Client: The target is the bacterial divalent-cation tolerance protein CutA: MSKNNQYGIVMTTTDSQDEAARLAQGLVEQKLAACVQILNITSYYAWEGKIENSPEYLMLIKTNQGCYDDVEQFLTQHHSYDVPEIVQAPIQRGLPAYLQWIDENTR

The starting design is an antibody Fv: VH: QVQLQQSGAELSKPGASVKMSCKASGYKDRLPMIHWIKQRPGQGLEWIGYIILEIGKTEYNQNFKDKATLTADKSSSTAYMELSSLTSEDSAVYYCARRLYALAYWGQGTTLTVSS VL: DIQLTQSPSSLAVSAGDNVTMSCKSSQSLQYKFSDENLLAWYQQKPGQSPKLLIYWGSTRYSGVPDRFTGSGSGTDFTLTISRVQVEDLAIYYCHQYSKGHTFGGGTKLEIK

In silico complex, binder last:
């Protein structure tokens, strides 16, 4: 009964597959996320007056919304970027058994 | 390869101000922070503060809040530190540094001598 | 305000010796969600900038020889150098980054 029944996907990126794996393992081990999915992406952005692109890894971190502050703190502490991209999208609806699984695997 | 190139040695008089620079290059982080550290001769290290180059946001050690001013020129990837109202206590080597988990990259240092 | 106390302030050993030095924190440096500690060790050779040796209390930075070992937890930390070499002559600093940034006073290592 202690969970607030609100869920989210926290998103962050890194340019290192090894870092993505370490962050994902740490988040799951600490029960800050039930699941972390890692996707290959290409990021486009403005840099020194040009539009640059680079390959990165996008992490989709499935968690209880009450964990957001703790996930943000974990990422900022362990990320190689000084100011990593960290944003959350709320999970407005989900399969009830899946959402219950998130509750059981997060703090 | 991350590199931090600092400006050359400074000789100043008490009461003056000095501005030194740290040019960052190499490994890409879209919002890099530059940390500044003071080391007096024969003494340890003191953290002064940081600046985020792209947006100019700063944080300061309380002890340096009235002494140091951090600014940046994002077009040249250069951080600046201005020290005001110089005294002999400001004679030191000043480093800029970048974080990779801890302070992994250091500039070569800028020596400031304040003499009357 | 977190204070770091390093001891001894200096020591002299022969090449090949093993040495240890201490860094004690006034507050726990253990990170809230892991067994990692927010403490680093640096080596500064004469006339050079500091170089990172250890971060998170015990993780060796890339390229650092395995004869450098960080250990300890919470408030008590140790840097151990096995089979000290002549090039290890330096001052060693600990650094906390749990709340703000604080450096210890340093331990000077001399080789006889």
């Amino acid at each position: 009964m202690s969970k607030n029944n609100q869920y989210g996907i926290v998103m962050t990126t890194t340019d290192s597959q090894d870092e993505a794996a370490r962050l994902a393992q740490g988040l799951v081990e600490q029960k800050l996320a039930a699941c972390v999915q890692i996707l290959n992406i290409t990021s486009y952005y403005a840099w020194e007056g040009k539009i640059e692109n680079s390959p990165e890894y996008l992490m989709l971190i499935k968690t209880n919304q009450g964990c957001y502050d703790d996930v943000e703190q974990f990422l900022t502490q362990h990320h190689s970027y000084d100011v990593p991209e960290i944003v959350q999208a709320p999970i407005q609806r989900g399969l009830p058994a899946y959402l219950q699984w998130i509750d059981e695997n997060t703090r | 390869q991350v590199q931090l190139q600092q400006s050359g040695a400074e000789l100043s008089k008490p009461g003056a101000s000095v501005k030194m620079s740290c040019k960052a290059s190499g490994y890409k982080d879209r919002l890099p922070m530059i940390h500044w550290i003071k080391q007096r001769p024969g003494q340890g290290l003191e953290w002064i503060g940081y600046i985020i180059l792209e947006i100019g946001k700063t944080e300061y050690n309380q002890n340096f809040k009235d002494k140091a001013t951090l600014t940046a020129d994002k077009s040249s990837s250069t951080a600046y530190m201005e020290l005001s109202s110089l005294t002999s206590e400001d004679s030191a080597v000043y480093y800029c540094a970048r974080r990779l988990y801890a302070l992994a990259y250091w500039g070569q240092g800028t020596t400031l001598t304040v003499s009357s | 305000d977190i204070q770091l106390t390093q001891s001894p302030s200096s020591l002299a050993v022969s090449a090949g010796d093993n040495v240890t030095m201490s860094c004690k924190s006034s507050q726990s440096l253990q990170y809230k969600f892991s067994d990692e500690n927010l403490l680093a060790w640096y080596q500064q050779k004469p006339g050079q900038s500091p170089k990172l040796l250890i971060y998170w209390g015990s993780t060796r930075y890339s390229g650092v020889p395995d004869r450098f070992t960080g250990s300890g937890s919470g408030t008590d930390f140790t840097l151990t150098i096995s089979r000290v070499q002549v090039e290890d002559l330096a001052i060693y600093y600990c650094h906390q980054y749990s709340k703000g940034h604080t450096f210890g006073g340093g331990t000077k290592l001399e080789i006889k």

How does it sit?

Consultant: VH Arg98 and Arg99 form salt bridges with CutA's loop residue Asp82, while VH Arg30 reaches a strand region and VH Tyr101 a helix. VL CDR-L1 lies along the target helix running through Asp70 and His78. Numbering is sequential along each chain. Every structure and binding effect here comes from computation, not experiment.

Client: Would VH Asp29 to Glu with VH Pro32 to Asn count as affinity-maturing?

Consultant: No, predicted affinity erodes sharply, so the starting design remains the incumbent. Asp29 rests against CutA's Tyr81 and hydrogen-bonds to its Asp82 backbone, while Pro32 only grazes Asp82. The variant has no reliable pose to inspect, but a longer acid or the loss of proline's rigidity may unsettle the loop.

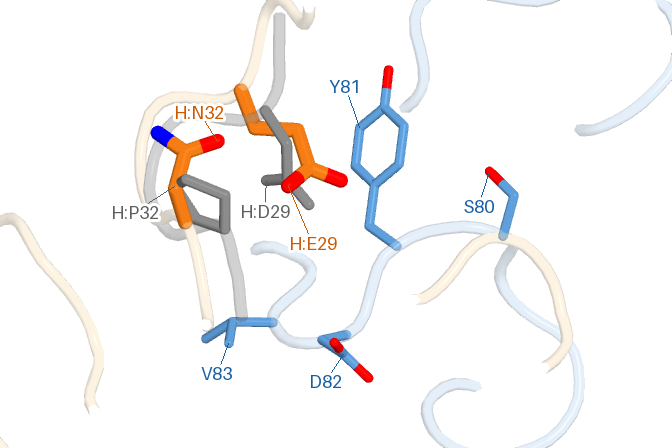
VH Asp29 to Glu and Pro32 to Asn near CutA's Tyr81 and Asp82, with old side chains gray, new ones orange and target residues blue. In every panel, a dashed line is a polar contact in that particular model; the text goes by what most predictions agree on, which may be fewer bonds.

Client: With VH Arg30 to Tyr and VL Phe33 to Asp, would it hold more firmly?

Consultant: No, less firmly in the model, and neither is kept. Tyr30 hydrogen-bonds to CutA's Ser43 and Glu56 but cannot replace arginine's salt bridge to Glu56. Asp33 gives up phenylalanine's contacts with target Gln30, Leu32, Asp70 and Arg107. Either loss could be responsible.

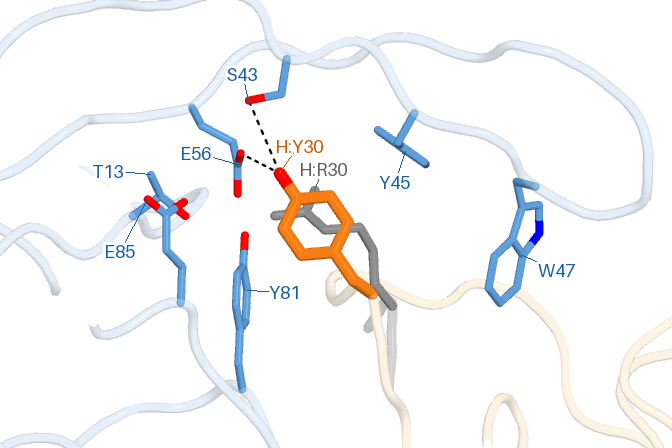
VH Arg30 to Tyr beside CutA's Ser43, Tyr45 and Glu56.

Client: Do VH Tyr101 to His and VL Glu36 to His do anything to binding?

Consultant: Yes, they are predicted to weaken it greatly, so the incumbent stands. Tyr101 hydrogen-bonds to CutA's Glu19 and Arg22 and lies against its His78 through Ser80; Glu36 hydrogen-bonds to that same His78. The new placement is uncertain, though histidine may be too short to span tyrosine's partners.

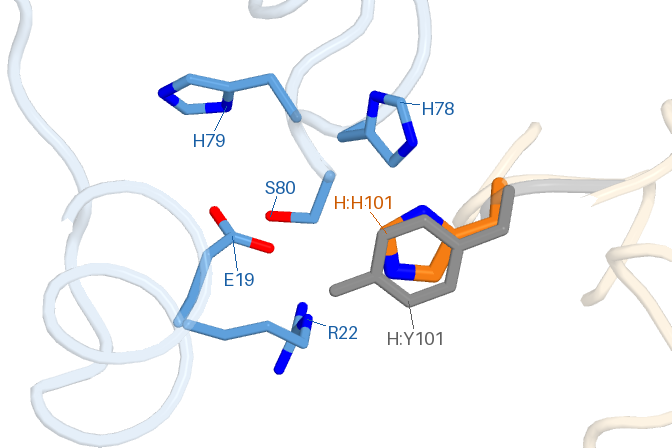
VH Tyr101 to His beside CutA's Glu19, Arg22 and His78.

Client: What happens if we go with VH Tyr101 to Arg and VL Tyr97 to Arg?

Consultant: Predicted binding gets much weaker, and both are dropped. Tyr97 only brushes CutA's Gln77, so I suspect position 101, where a positive charge would replace a well-connected ring near the target's Arg22. Without a dependable pose, that remains a guess.

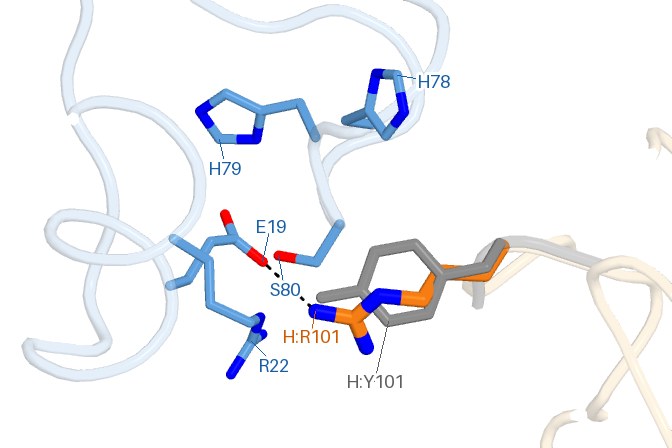
VH Tyr101 to Arg near CutA's Glu19, Arg22 and Ser80.

Client: Would VL Tyr31 to Phe mature affinity?

Consultant: Yes, computed affinity improves, making this the incumbent. The ring keeps its contacts with CutA's Gln73, Phe74, Gln77 and His78 while losing a hydrogen bond to the Phe74 backbone. VL Phe33 also gains contact with Gln73. Perhaps the hydroxyl's bond does not repay the cost of removing it from water.

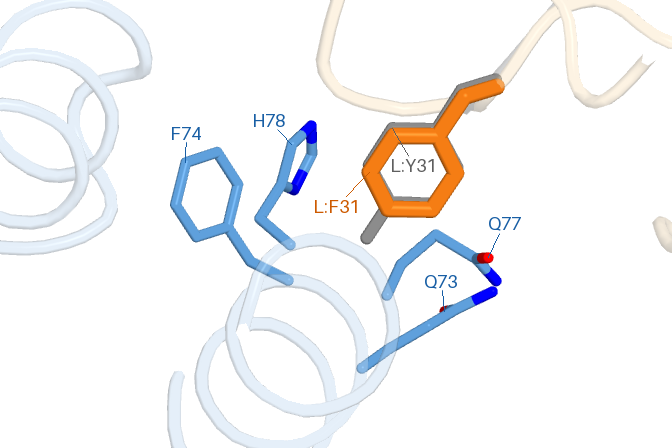
VL Tyr31 to Phe against CutA's Gln73, Phe74, Gln77 and His78.

Client: Would VH Asp29 to Asn with VH Tyr101 to Pro give a firmer hold?

Consultant: No, the expected hold is far looser, and the incumbent stays. Asn29 still touches CutA's Tyr81 but loses the Asp82 backbone bond. Proline forfeits tyrosine's whole network and scarcely reaches target Gln77. Two salt bridges also go: VH Lys28 with target Asp15, and VH Arg99 with Asp82.

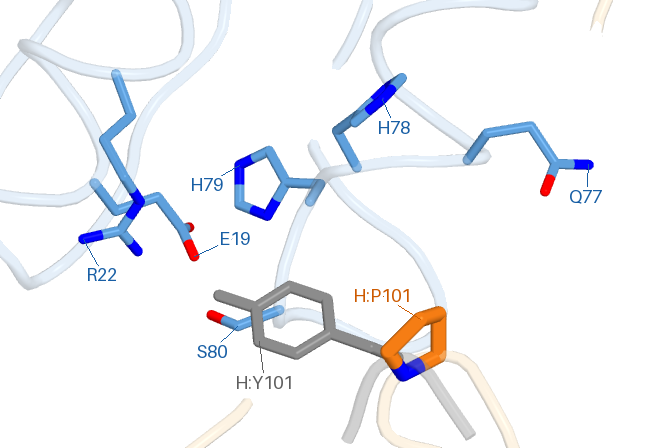
VH Tyr101 to Pro near CutA's Glu19, Arg22 and Gln77.

Client: Does VH Arg30 to Asn with VH Arg99 to Leu affect binding at all?

Consultant: Yes, it severely weakens modelled binding, so neither carries forward. No trustworthy pose emerges. The arginines pair with CutA's Glu56 and Asp82 respectively, and Arg99 also hydrogen-bonds to the target backbone at Thr76, Gln77, His79 and Tyr81. Leucine's side chain can make none of those bonds.

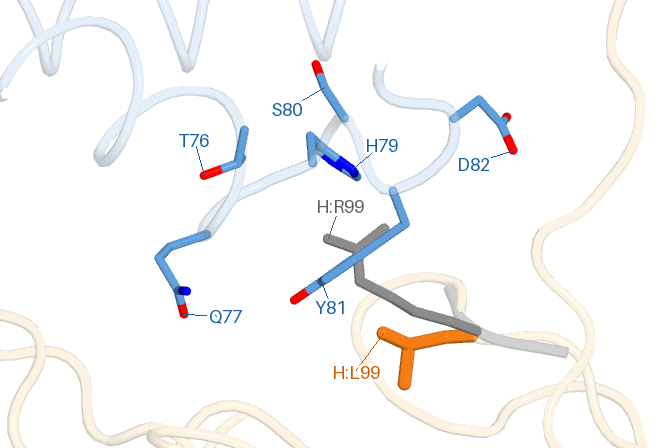
VH Arg99 to Leu beside CutA's Thr76, Gln77, His79 and Asp82.

Client: What happens with VH Met33 to Lys and VL Phe33 to Val?

Consultant: Predicted binding improves, and both join the incumbent. Lysine keeps methionine's packing and backbone hydrogen bond with CutA's Asp82. Valine trades target Leu32 for Phe74, and its backbone bond moves from Gln30 to Arg107. VL Ser34 now meets CutA's Gln30 and Phe74, and VH Tyr101 leans on its Arg22. The smaller residue may let the VL loop settle closer, but this step cannot separate the changes.

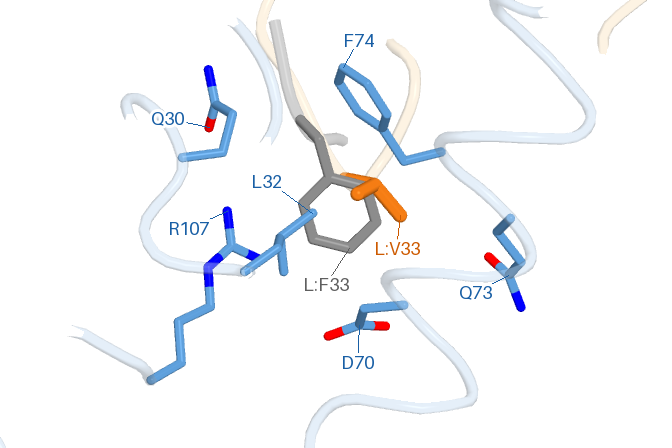
VL Phe33 to Val among CutA's Gln30, Leu32, Phe74 and Arg107.

Client: Are VH Arg98 to Lys and VL Asp35 to His affinity-maturing?

Consultant: Yes, they mature predicted affinity and give a new incumbent. Lys98 retains the salt bridge to CutA's Asp82, and position 35 hardly touches its Gln30 either way. The contacts do not explain the gain.

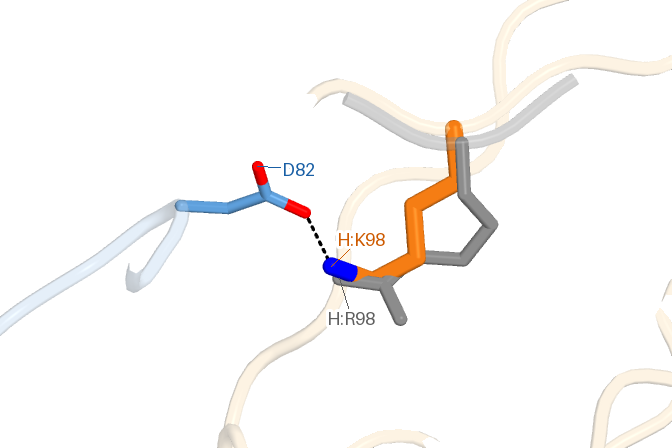
VH Arg98 to Lys beside CutA's Asp82.

Client: Would it grip more firmly with VH Arg30 to Gly and VH Leu31 to Tyr?

Consultant: No, far less firmly by prediction, so both are discarded. Glycine loses the contact with CutA's Tyr45 and the bridge to its Glu56, and VH Tyr27 comes off target Trp47. Tyr31 touches target Val83 just as leucine does, apparently offering little in return.

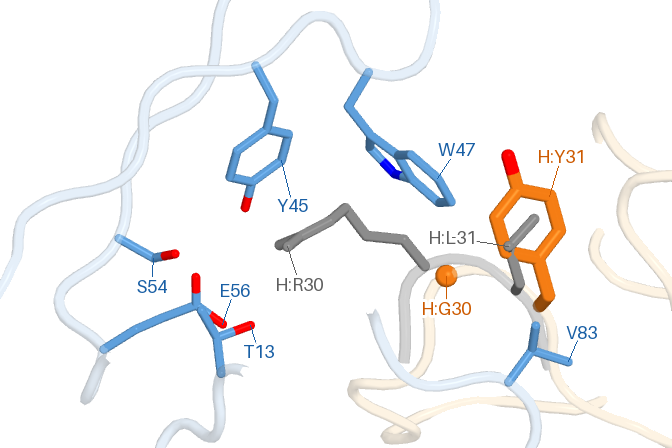
VH Arg30 to Gly and Leu31 to Tyr near CutA's Tyr45, Glu56 and Val83.

Client: Does VH Lys98 to Asn do anything?

Consultant: Yes, it weakens computed binding, so lysine stays. The salt bridge with CutA's Asp82 becomes an ordinary hydrogen bond, suggesting that positive charge matters here.

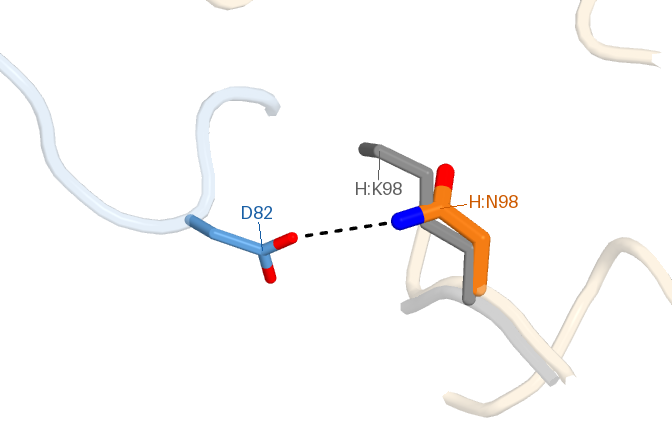
VH Lys98 to Asn beside CutA's Asp82.

Client: What happens with VH Lys28 to Arg and VH Arg30 to Lys?

Consultant: Nothing really; predicted binding is roughly unchanged, and the incumbent remains. Position 28 still pairs with CutA's Asp15, and position 30 keeps its partners Tyr45 and Glu56. Either long, positive side chain seems to serve.

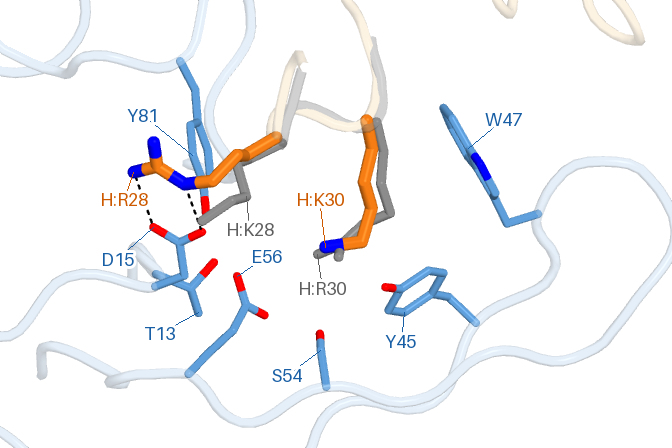
VH Lys28 to Arg and Arg30 to Lys near CutA's Asp15, Tyr45 and Glu56.

Client: Would VH Lys98 to Arg with VL Val33 to Phe mature affinity?

Consultant: No, modelled affinity erodes heavily, and neither reversal is kept. Arg98 still bridges to CutA's Asp82. Phenylalanine resumes its earlier contacts, and VL Ser34 loses target Gln30 and Phe74, although VL Lys32 gains a bridge to target Asp70. That fits a preference for the smaller VL residue, but arginine may share the blame.

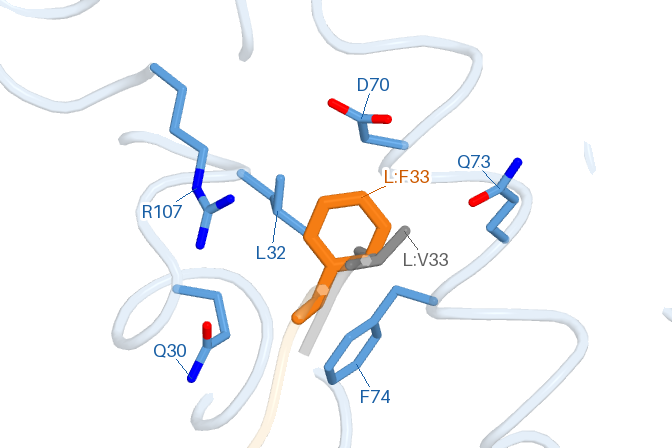
VL Val33 to Phe among CutA's Gln30, Leu32, Asp70 and Phe74.

Client: Would VL Glu36 to Gln hold the target more firmly?

Consultant: No, less firmly in the prediction, so glutamate stays. Glutamine touches CutA's His78 but loses the hydrogen bond. A charged carboxylate is probably the better partner for that histidine.

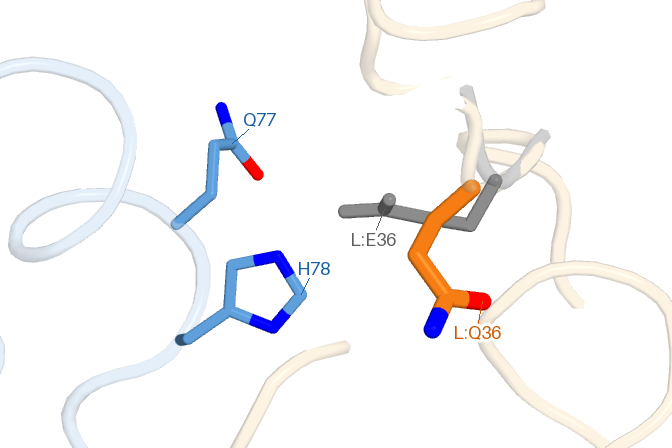
VL Glu36 to Gln beside CutA's Gln77 and His78.

Client: Does VH Lys33 to Ile make any difference?

Consultant: Not really, it is predicted to be neutral, and lysine stays. Isoleucine keeps the packing and backbone bond with CutA's Asp82 and adds contact with its Val83. The backbone seems to matter more here than the charge.

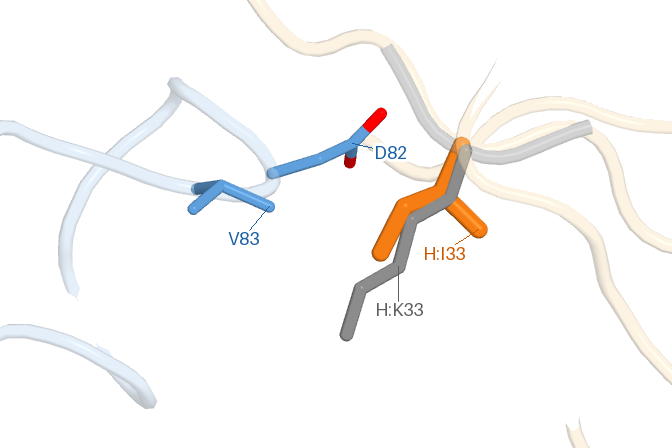
VH Lys33 to Ile beside CutA's Asp82 and Val83.

Client: Which design comes out best overall?

Consultant: The one carrying VH Met33 to Lys and Arg98 to Lys, plus VL Tyr31 to Phe, Phe33 to Val and Asp35 to His. Its predicted binding is far better than at the start, with a confidently modelled interface: VH: QVQLQQSGAELSKPGASVKMSCKASGYKDRLPKIHWIKQRPGQGLEWIGYIILEIGKTEYNQNFKDKATLTADKSSSTAYMELSSLTSEDSAVYYCAKRLYALAYWGQGTTLTVSS VL: DIQLTQSPSSLAVSAGDNVTMSCKSSQSLQFKVSHENLLAWYQQKPGQSPKLLIYWGSTRYSGVPDRFTGSGSGTDFTLTISRVQVEDLAIYYCHQYSKGHTFGGGTKLEIK

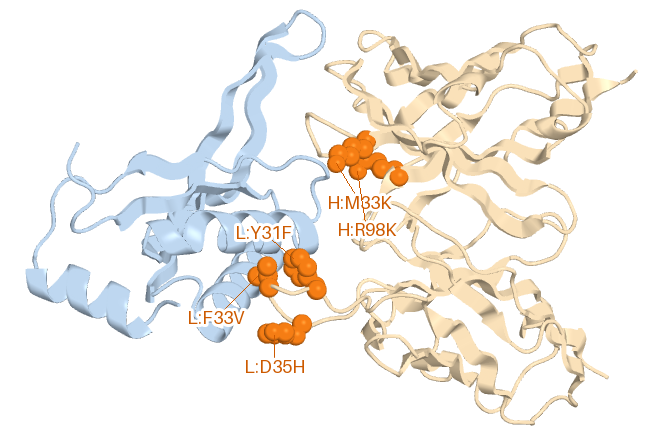
The final complex, with CutA pale blue, the binder pale orange and side chains that differ from the start as orange spheres.

Client: So what does CutA want from a binder?

Consultant: The predictions favor positive side chains facing its acids: VH Lys98 and Arg99 at Asp82, and lysine or arginine at VH 28 and 30 for Asp15 and Glu56. They also favor keeping VH Asp29 by the target's Tyr81 and VH Tyr101 by its Glu19 and Arg22, while VH 33 is more tolerant. Along the helix bearing CutA's Phe74 and His78, they prefer phenylalanine at VL 31, glutamate at VL 36 and probably a small hydrophobic residue at VL 33.

They argue against removing the charge at VH 98 or VL 36. Neutralizing VH 30 or 99 and replacing VH Asp29 or Tyr101 also look costly, though that evidence comes only from paired changes.